# Minibinder design review: a YpoC-like domain-containing protein

The target is a YpoC-like domain-containing protein from Bacillaceae.

Target sequence: MSRFHTDLFQAWKKKSPEIGLLFREKKYQQAVSPMQSNLKQFKQALALLNGTDESVLDVNTLKHKPINVVERMLYIEENLSQYHAFIQLQALYEELEKLYAKVAILEAYQE

Starting binder sequence: DDFTEEEREAIIKILKRWAEELLEEARRRGLEEEAKELVEKLYRALRSGDFVEFYITLQYFRSWLRRNQ

Modelled complex:
Amino acid sequence: MSRFHTDLFQAWKKKSPEIGLLFREKKYQQAVSPMQSNLKQFKQALALLNGTDESVLDVNTLKHKPINVVERMLYIEENLSQYHAFIQLQALYEELEKLYAKVAILEAYQE
Amino acid sequence: DDFTEEEREAIIKILKRWAEELLEEARRRGLEEEAKELVEKLYRALRSGDFVEFYITLQYFRSWLRRNQ
């Protein structure tokens, strides 16, 4: 299990308030780029958790994933300038971090 | 959620031992005051029984110690 997880989630936690400020100030178009890049980073982290690569990712076959993640990611991708998509992205990152921790604990306990 | 009661207790004991080691290391480096917020988060996670959150906080604590060498 890679130890990369803290750096990735710390980067998200640093960026998330900046995106939130853009939405609070109604700078919706300025949010599109950081929303898109952080969704890409989420997909990369999801693939990494499952021992695969984003380029060949079949999300429906993944063992470790947030509930309804395919639909939620599609919603975000289609609505990058929407506040509800930002809330959804925050929820996905929180859920993914907990999944990373769960997997690490399970692997450590069973070894 | 995926753990039996016995597994949960064993995991919590292991995590508490790791927390004690990190706290002692912080003390040895004279970083106790700087670590105060992380320690408070550890206690909250422990009181709530959320050992996944406790583990996440431990990972951040260890990462923080590495950056403050």
């Amino acid at each position: 299990m890679s130890r990369f997880h803290t750096d990735l989630f710390q980067a998200w936690k640093k960026k998330s308030p900046e995106i939130g400020l853009l939405f609070r100030e109604k700078k919706y178009q300025q949010a599109v780029s950081p929303m898109q890049s952080n969704l890409k980073q989420f997909k990369q982290a999801l693939a990494l958790l499952n021992g695969t690569d984003e380029s060949v990712l079949d999300v429906n076959t993944l063992k470790h994933k947030p509930i309804n993640v395919v639909e939620r990611m599609l919603y975000i991708e289609e609505n990058l300038s929407q506040y509800h998509a930002f809330i959804q992205l925050q929820a996905l990152y929180e859920e993914l971090e907990k999944l990373y921790a769960k997997v690490a604990i399970l692997e450590a306990y069973q070894e | 959620d995926d753990f039996t009661e016995e597994e949960r207790e064993a995991i919590i004991k292991i995590l508490k031992r790791w927390a004690e080691e990190l706290l002692e290391e912080a003390r040895r480096r004279g970083l106790e005051e700087e670590a105060k917020e992380l320690v408070e988060k550890l206690y909250r996670a422990l009181r709530s029984g959320d050992f996944v959150e406790f583990y996440i906080t431990l990972q951040y604590f260890r990462s923080w110690l590495r950056r403050n060498q």

All structures and binding effects described here came from computational prediction, not laboratory measurement.

## Helix 3 and the target's Thr6 and Gln10

Engineered into the starting design, D1Q and Y60K were predicted to preserve binding. The binder's N-terminal Asp1 had formed a salt bridge with target Lys102, while Tyr60, in helix 3, had rested against target Thr6, Gln10 and Glu97 and hydrogen-bonded to Lys13 and Glu97. Neither replacement held a contact. New contacts, including binder Trp18 against target Ala108, may have compensated. The starting design remained the current lead.

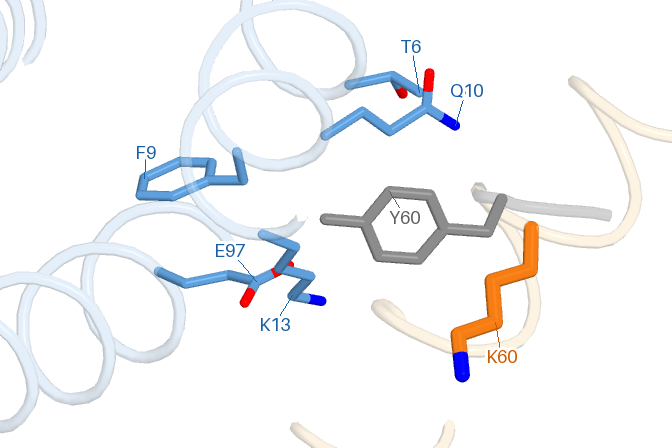
Y60K near target Thr6, Gln10, Lys13 and Glu97, with the old side chain gray, the new one orange and target residues blue. Each close-up shows one of several predicted models, with close polar atoms joined by dashes; the text counts only contacts that most of the models share.

When Y60N and R62A were introduced into the current lead, predicted binding weakened. The variant could not be placed reliably on the target and was dropped. Binder Arg62 had made no lasting contact, and the previous variant had tolerated losing the Tyr60 ring, so the contacts offered no clear explanation.

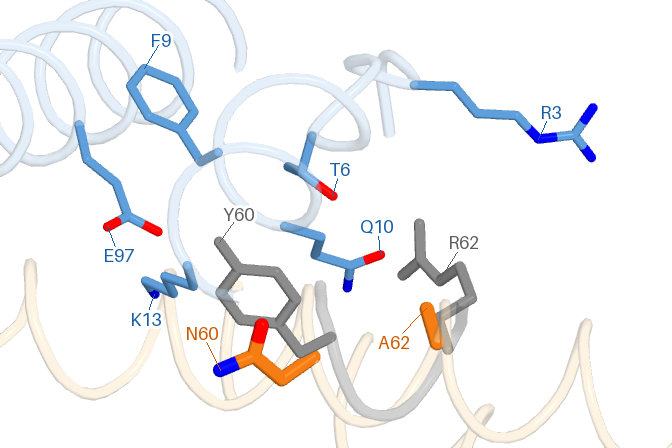
Y60N and R62A, with target Arg3, Thr6, Gln10, Lys13 and Glu97.

A10I with Q59F was expected to weaken the complex. Binder Ala10, in helix 1, had sat against target Tyr109, and Gln59, in helix 3, had grazed target Thr6. Either larger side chain might have crowded the interface, but the modelled arrangement was too uncertain to tell. Neither swap was kept.

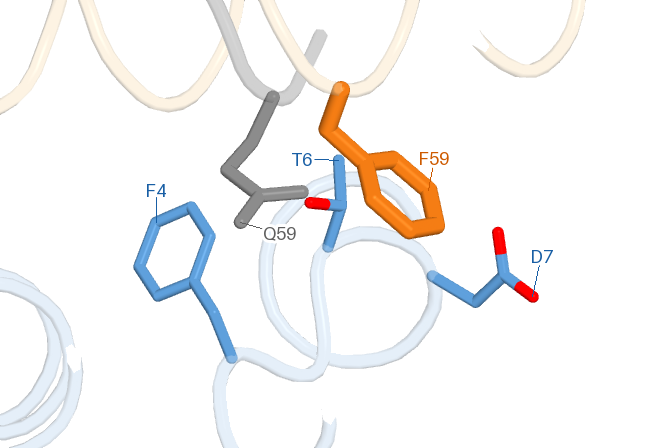
Q59F beside target Phe4, Thr6 and Asp7.

## Around the target's Ile105 and Tyr109

Built into the current lead, E7Q and F51L tightened predicted binding. In helix 1, binder Gln7 lay against target Tyr109 as glutamate had, but without the charge. In helix 3, Leu51 only brushed target Ile105, which phenylalanine had met more fully, and binder Val52 gained contact with target Lys102. A neutral amide may have suited the aromatic ring better, though the effects were inseparable. Both swaps were carried forward.

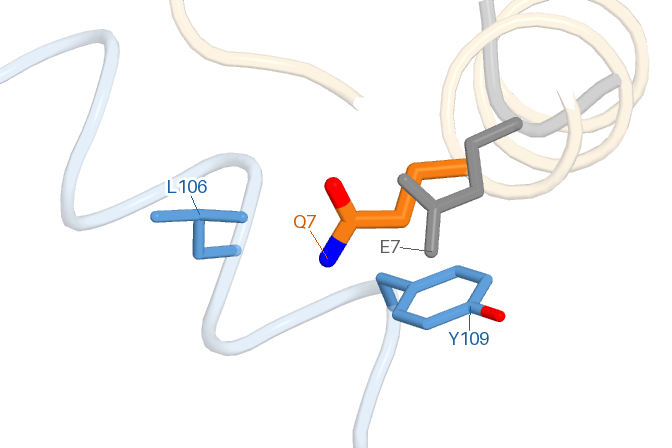
E7Q next to target Leu106 and Tyr109.

With A19G and Y55A introduced, modelled binding weakened. Binder Tyr55, in helix 3, had covered target Ala101, Ala104 and Ile105, whereas alanine reached only Ile105. Small target side chains leave room for a broad ring, so lost nonpolar coverage was a plausible cause. Binder position 19 made no stable contact either way, but glycine could also have destabilized helix 1. Both swaps were discarded.

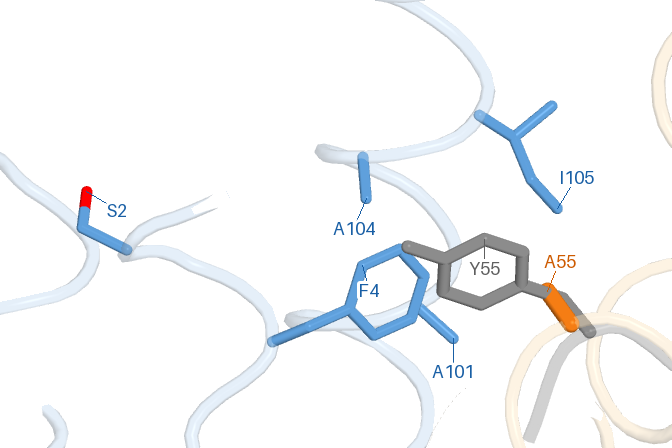
Y55A opposite target Ala101, Ala104 and Ile105.

E6F with Q7M was expected to weaken the complex severely. In helix 1, binder Glu6 had skimmed target Tyr109 and Gln7 had leaned on it. Making both hydrophobic left no trustworthy binding geometry, so the cause stayed unclear and the current lead stood.

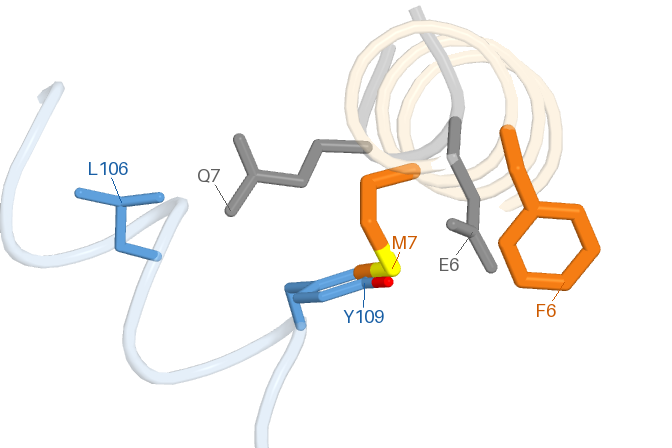
Q7M and E6F near target Leu106 and Tyr109, with the variant laid onto the earlier design's pose.

## The target-facing side of helix 3

Engineered into the current lead, L51F and Y60E were predicted to tighten binding. The restored binder Phe51 touched target Ile105 only lightly, as leucine had. Glu60 gave up the tyrosine's hydrogen bonds and merely grazed target Gln10. The binder shifted, bringing its Ile14 against target Ala108 and Tyr109 and its Leu15 against Ile105, while its Phe3 left Ile105 and its Ile56 left Ala101. Closer nonpolar contact along helix 1 may have outweighed those losses. This variant became the current lead.

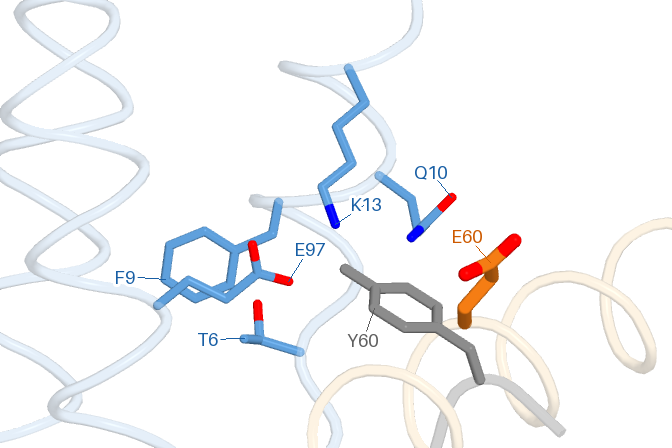
Y60E, with target Thr6, Phe9, Gln10, Lys13 and Glu97.

When V52I and Q59M were introduced, predicted binding weakened. Binder Ile52 met target Lys98, Ala101 and Lys102 just as valine had. Binder position 59 remained peripheral, exchanging faint contact with target Phe4 and His5 for faint contact with Met1 and His5. These small differences did not explain the decline, and the pair was set aside.

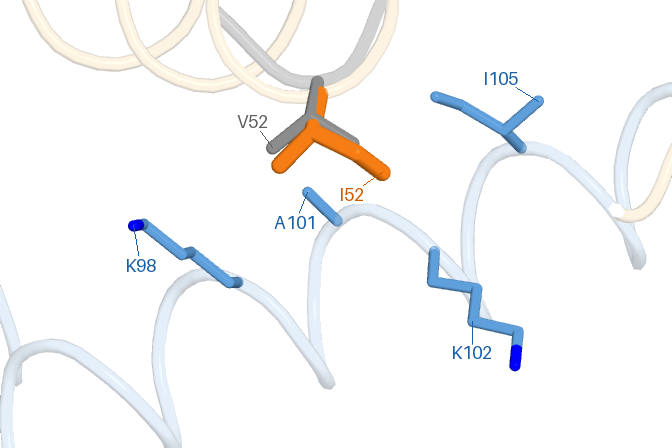
V52I among target Lys98, Ala101, Lys102 and Ile105.

E60Q with S63E was expected to weaken the complex greatly. Binder Ser63 had rested on target Gln10, but glutamate only brushed Thr6, and binder Gln60 skimmed target Lys13 instead of Gln10. Binder Leu15 and Val52 also lost target Ile105 and Ala101, respectively. A longer, acidic side chain at 63 may have fitted poorly near target Asp7. Neither swap was retained.

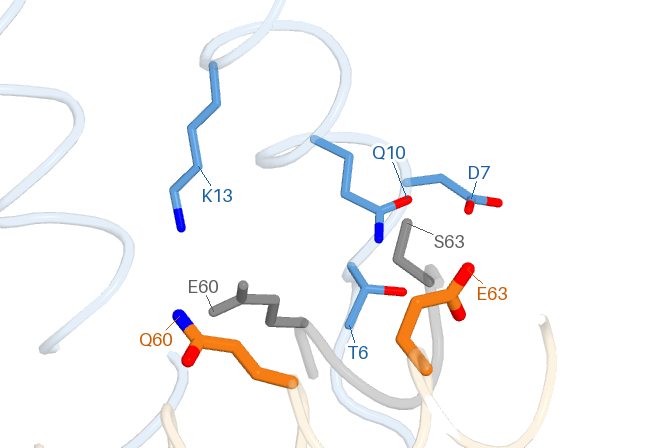
S63E and E60Q facing target Thr6, Asp7, Gln10 and Lys13.

Placed in the current lead, I56R and R66N sharply loosened predicted binding. Binder Arg56 formed a salt bridge with target Glu97, where isoleucine had made a packing contact, while Asn66 lost the salt bridge from binder Arg66 to target Asp7. Binder Leu15 also parted from target Ile105, and Val52 from Lys102. The new charge pair evidently did not cover these losses, and the variant was dropped.

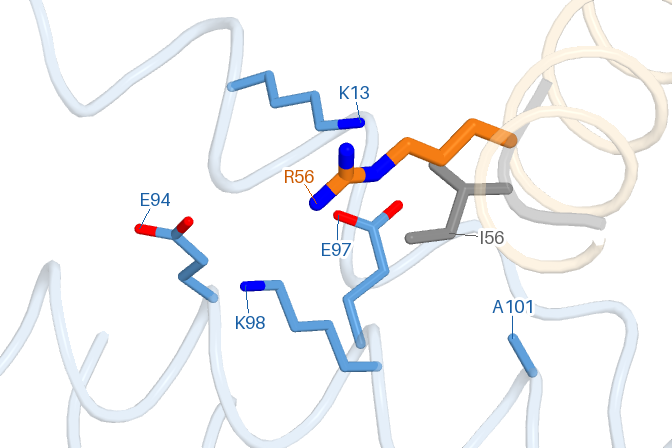
I56R with target Lys13, Glu94, Glu97, Lys98 and Ala101.

When F3H and Q59N were introduced, modelled binding fell steeply. Binder Phe3, in the N-terminal loop, had lain against target Leu106, and Gln59 had brushed target Phe4 and His5. The more polar histidine may have been a poorer partner for leucine, but the variant had no dependable placement to check. It was not kept.

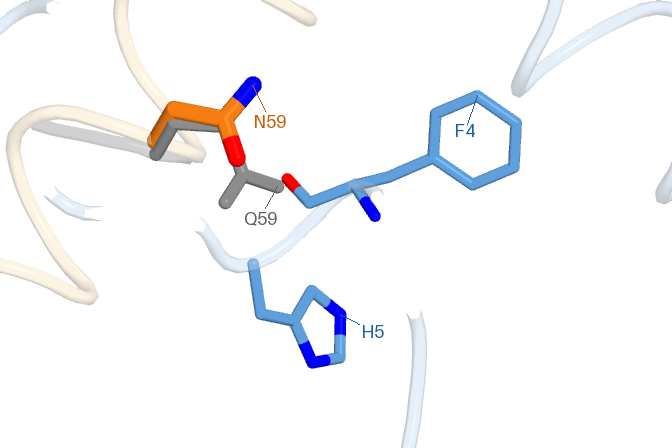
Q59N near target Phe4 and His5, with the variant superimposed on the earlier design's pose.

V52I with R67A was expected to strengthen the complex. Binder Ile52 again kept valine's contacts with target Lys98, Ala101 and Lys102, and Ala67 gave up arginine's glancing contact with target Gln10. The contacts did not explain the gain. Since V52I had fared worse alongside Q59M, the accompanying swap appeared to matter. Both V52I and R67A entered the current lead.

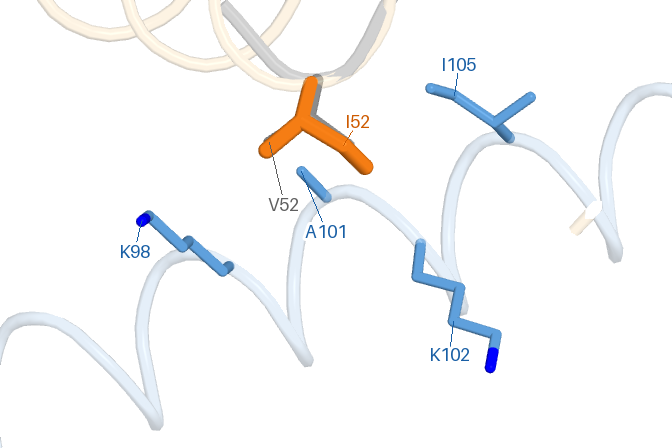
V52I beside target Lys98, Ala101, Lys102 and Ile105.

## Along the target's C-terminal helix

Engineered into the current lead, L15F and I56L were predicted to loosen binding substantially. Binder Phe15 kept leucine's contact with target Ile105, and Leu56 added target Ala101 to the existing Glu97 contact, but binder Ile14 lost target Tyr109. Both swaps conserved hydrophobicity, suggesting that side-chain shape mattered too. The current lead was unchanged.

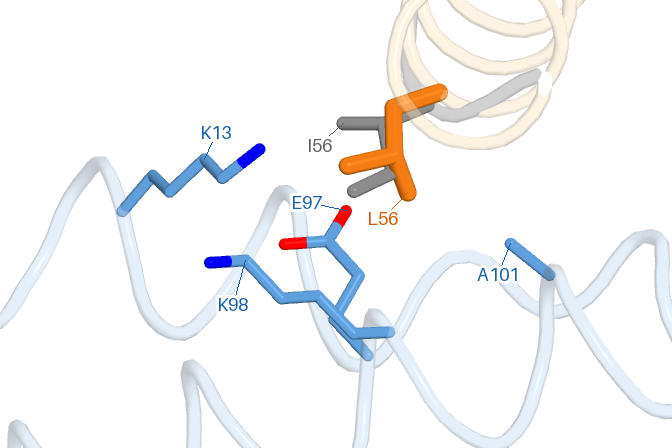
I56L near target Lys13, Glu97, Lys98 and Ala101.

With I52E and R62L introduced, predicted binding was much weaker. Despite their opposite charges, binder Glu52 lost contact with target Lys98 and Lys102, retaining only Ala101. Isoleucine had probably been using the lysines' nonpolar stems. Binder position 62 moved from target His5 to Phe4 and Thr6, and binder Trp18, Glu21 and Tyr55 engaged target Arg3, while Tyr55 lost Ile105. The variant was discarded.

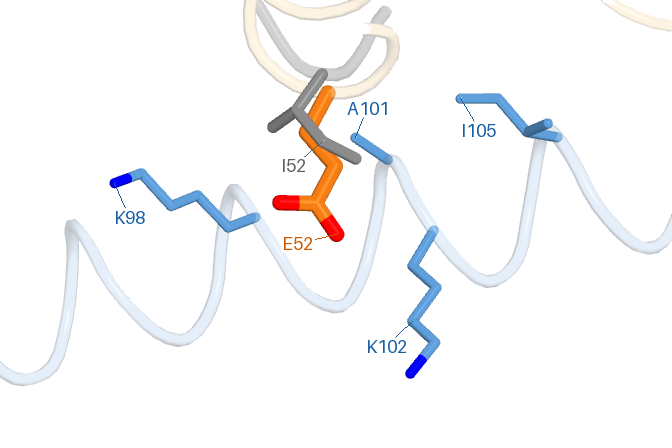
I52E opposite target Lys98, Ala101, Lys102 and Ile105.

L15M with I56Q was expected to weaken the complex markedly. Binder Met15 lost leucine's hold on target Ile105, while Gln56 stayed against target Glu97 and added a hydrogen bond to it. Binder Ile52 lost target Ala101 and Lys102, and Tyr55 lost Ala104. As with I56R, a new polar link came with eroded nonpolar contact nearby. Neither swap was kept.

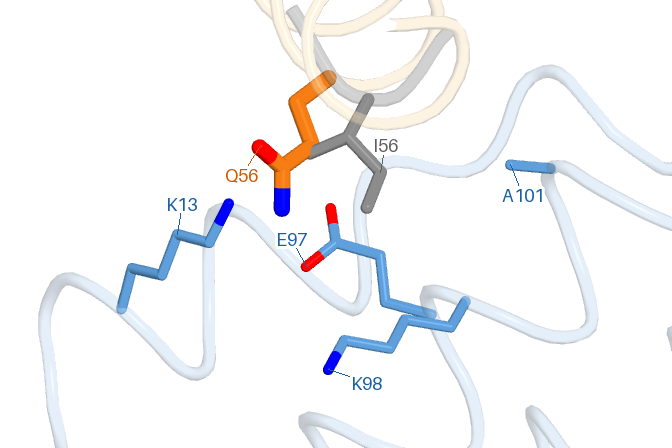
I56Q with target Lys13, Glu97, Lys98 and Ala101.

Built into the current lead, D1S and F51M greatly loosened predicted binding, leaving the binder's position uncertain. Binder Asp1 had no persistent target contact by this stage, and Phe51 only grazed target Ile105, so direct contacts did not account for the decline. The pair was dropped.

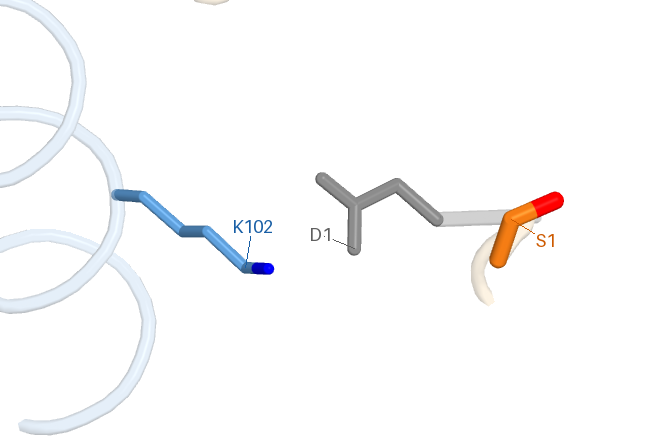
D1S near target Lys102, with the variant overlaid on the earlier design's pose.

When F51M and I52M were introduced, modelled binding weakened severely. Each methionine kept its predecessor's target contacts, with Ile105 for position 51 and Lys98, Ala101 and Lys102 for position 52. Yet binder Ile14 and Leu15 came away from target Ala108, Tyr109 and Ile105, and new salt bridges from binder Asp2 and Asp50 to the target lysines did not compensate. Flexible methionines may have supported helix 1's placement less well. The current lead stood.

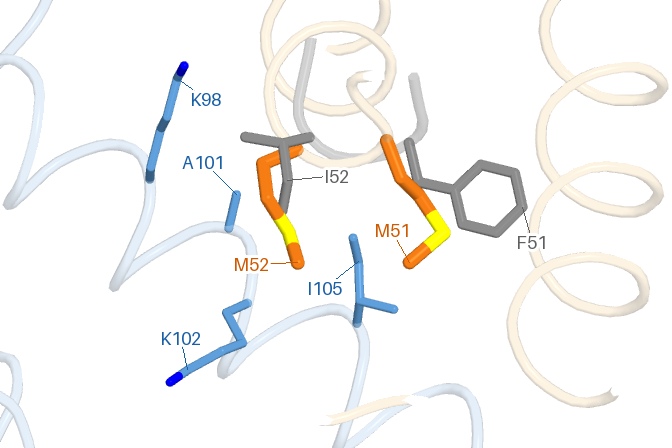
I52M and F51M facing target Lys98, Ala101, Lys102 and Ile105.

I14Y with Q59K was expected to weaken the complex considerably. Binder Ile14 had nestled against target Ala108 and Tyr109, while Gln59 had lightly touched target Phe4 and His5. Tyrosine may have been too bulky, though without a reliable model of the complex neither swap could be blamed. Both were discarded.

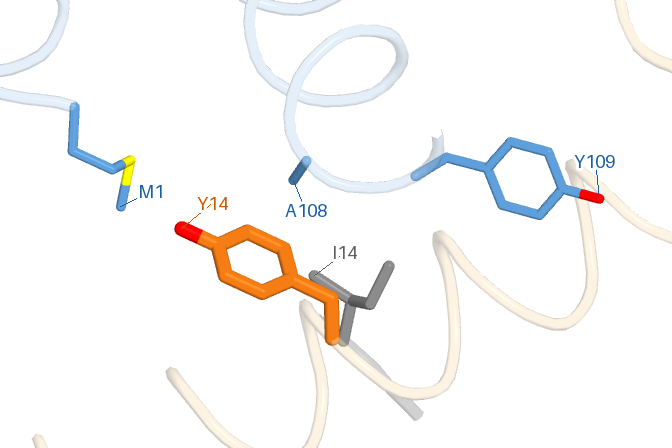
I14Y near target Met1, Ala108 and Tyr109, with the variant laid onto the earlier design's pose.

## Beside the target's His5 and Gln10

Engineered into the current lead, R62K and S63A were predicted to tighten binding. Binder Lys62 kept the positive charge but touched target His5 more lightly than arginine had, and Ala63 preserved serine's contact with target Gln10. Binder Asp2 gained close contact and a salt bridge with target Lys102. That link may have helped, as may alanine's preference for helices, but neither swap was isolated. Both were carried forward.

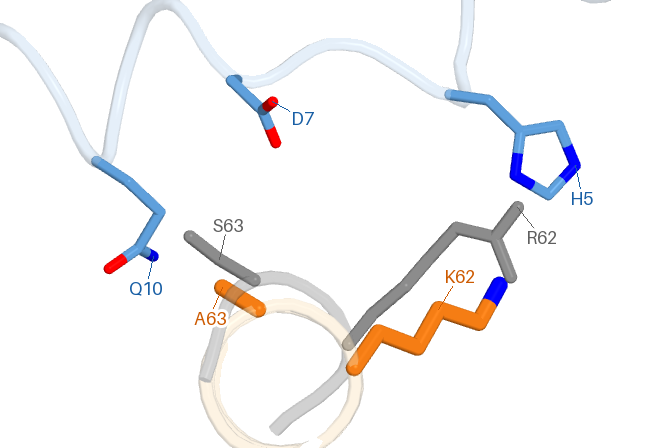
S63A and R62K beside target His5, Asp7 and Gln10.

## What the predictions favor

That last variant was the best overall, with a confidently modelled interface and far better predicted binding than the start. It carried E7Q, V52I, Y60E, R62K, S63A and R67A, with position 51 restored to phenylalanine.

Final binder sequence: DDFTEEQREAIIKILKRWAEELLEEARRRGLEEEAKELVEKLYRALRSGDFIEFYITLQEFKAWLRANQ

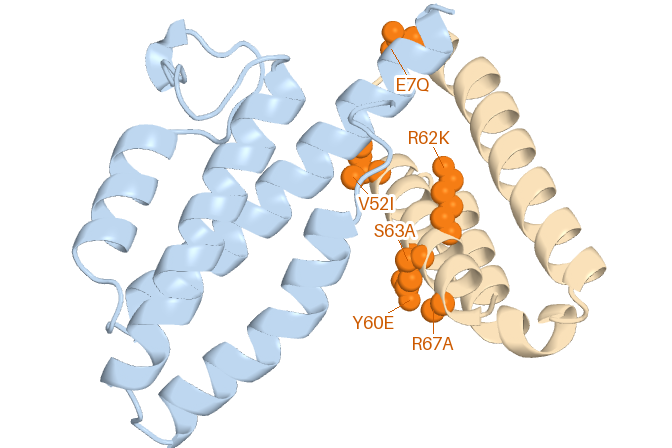
The whole final complex, with the target pale blue, the binder pale orange and side chains that differ from the start as orange spheres.

Because every variant combined two swaps, individual preferences remained inferences. The predictions favored nonpolar coverage of the target's C-terminal helix, especially Ala101, Ile105, Ala108 and Tyr109. From the binder's N-terminal loop and helix 1, that meant aromatic Phe3 and Trp18, branched Ile11, Ile14 and Leu15, and small Ala10 and neutral Gln7 against target Tyr109. From helix 3, it meant branched side chains at 52 and 56, facing target Lys98, Ala101, Lys102 and Glu97, and the broad Tyr55 ring over Ala101, Ala104 and Ile105.

At the edges, the predictions favored a small binder residue at 63 against target Gln10 and salt bridges from binder Asp2 to target Lys102 and from Arg66 to Asp7. The starting hydrogen bonds from binder Tyr60 and Arg67 were dispensable.

The predictions argued against trading the binder's branched side chains at 52 and 56 for polar partners to nearby target charges, shrinking Tyr55 or enlarging Ile14. Every variant that changed binder Leu15, Ile56 or Gln59, or put methionine at 51, was predicted to bind worse, even when the replacement kept or added contacts.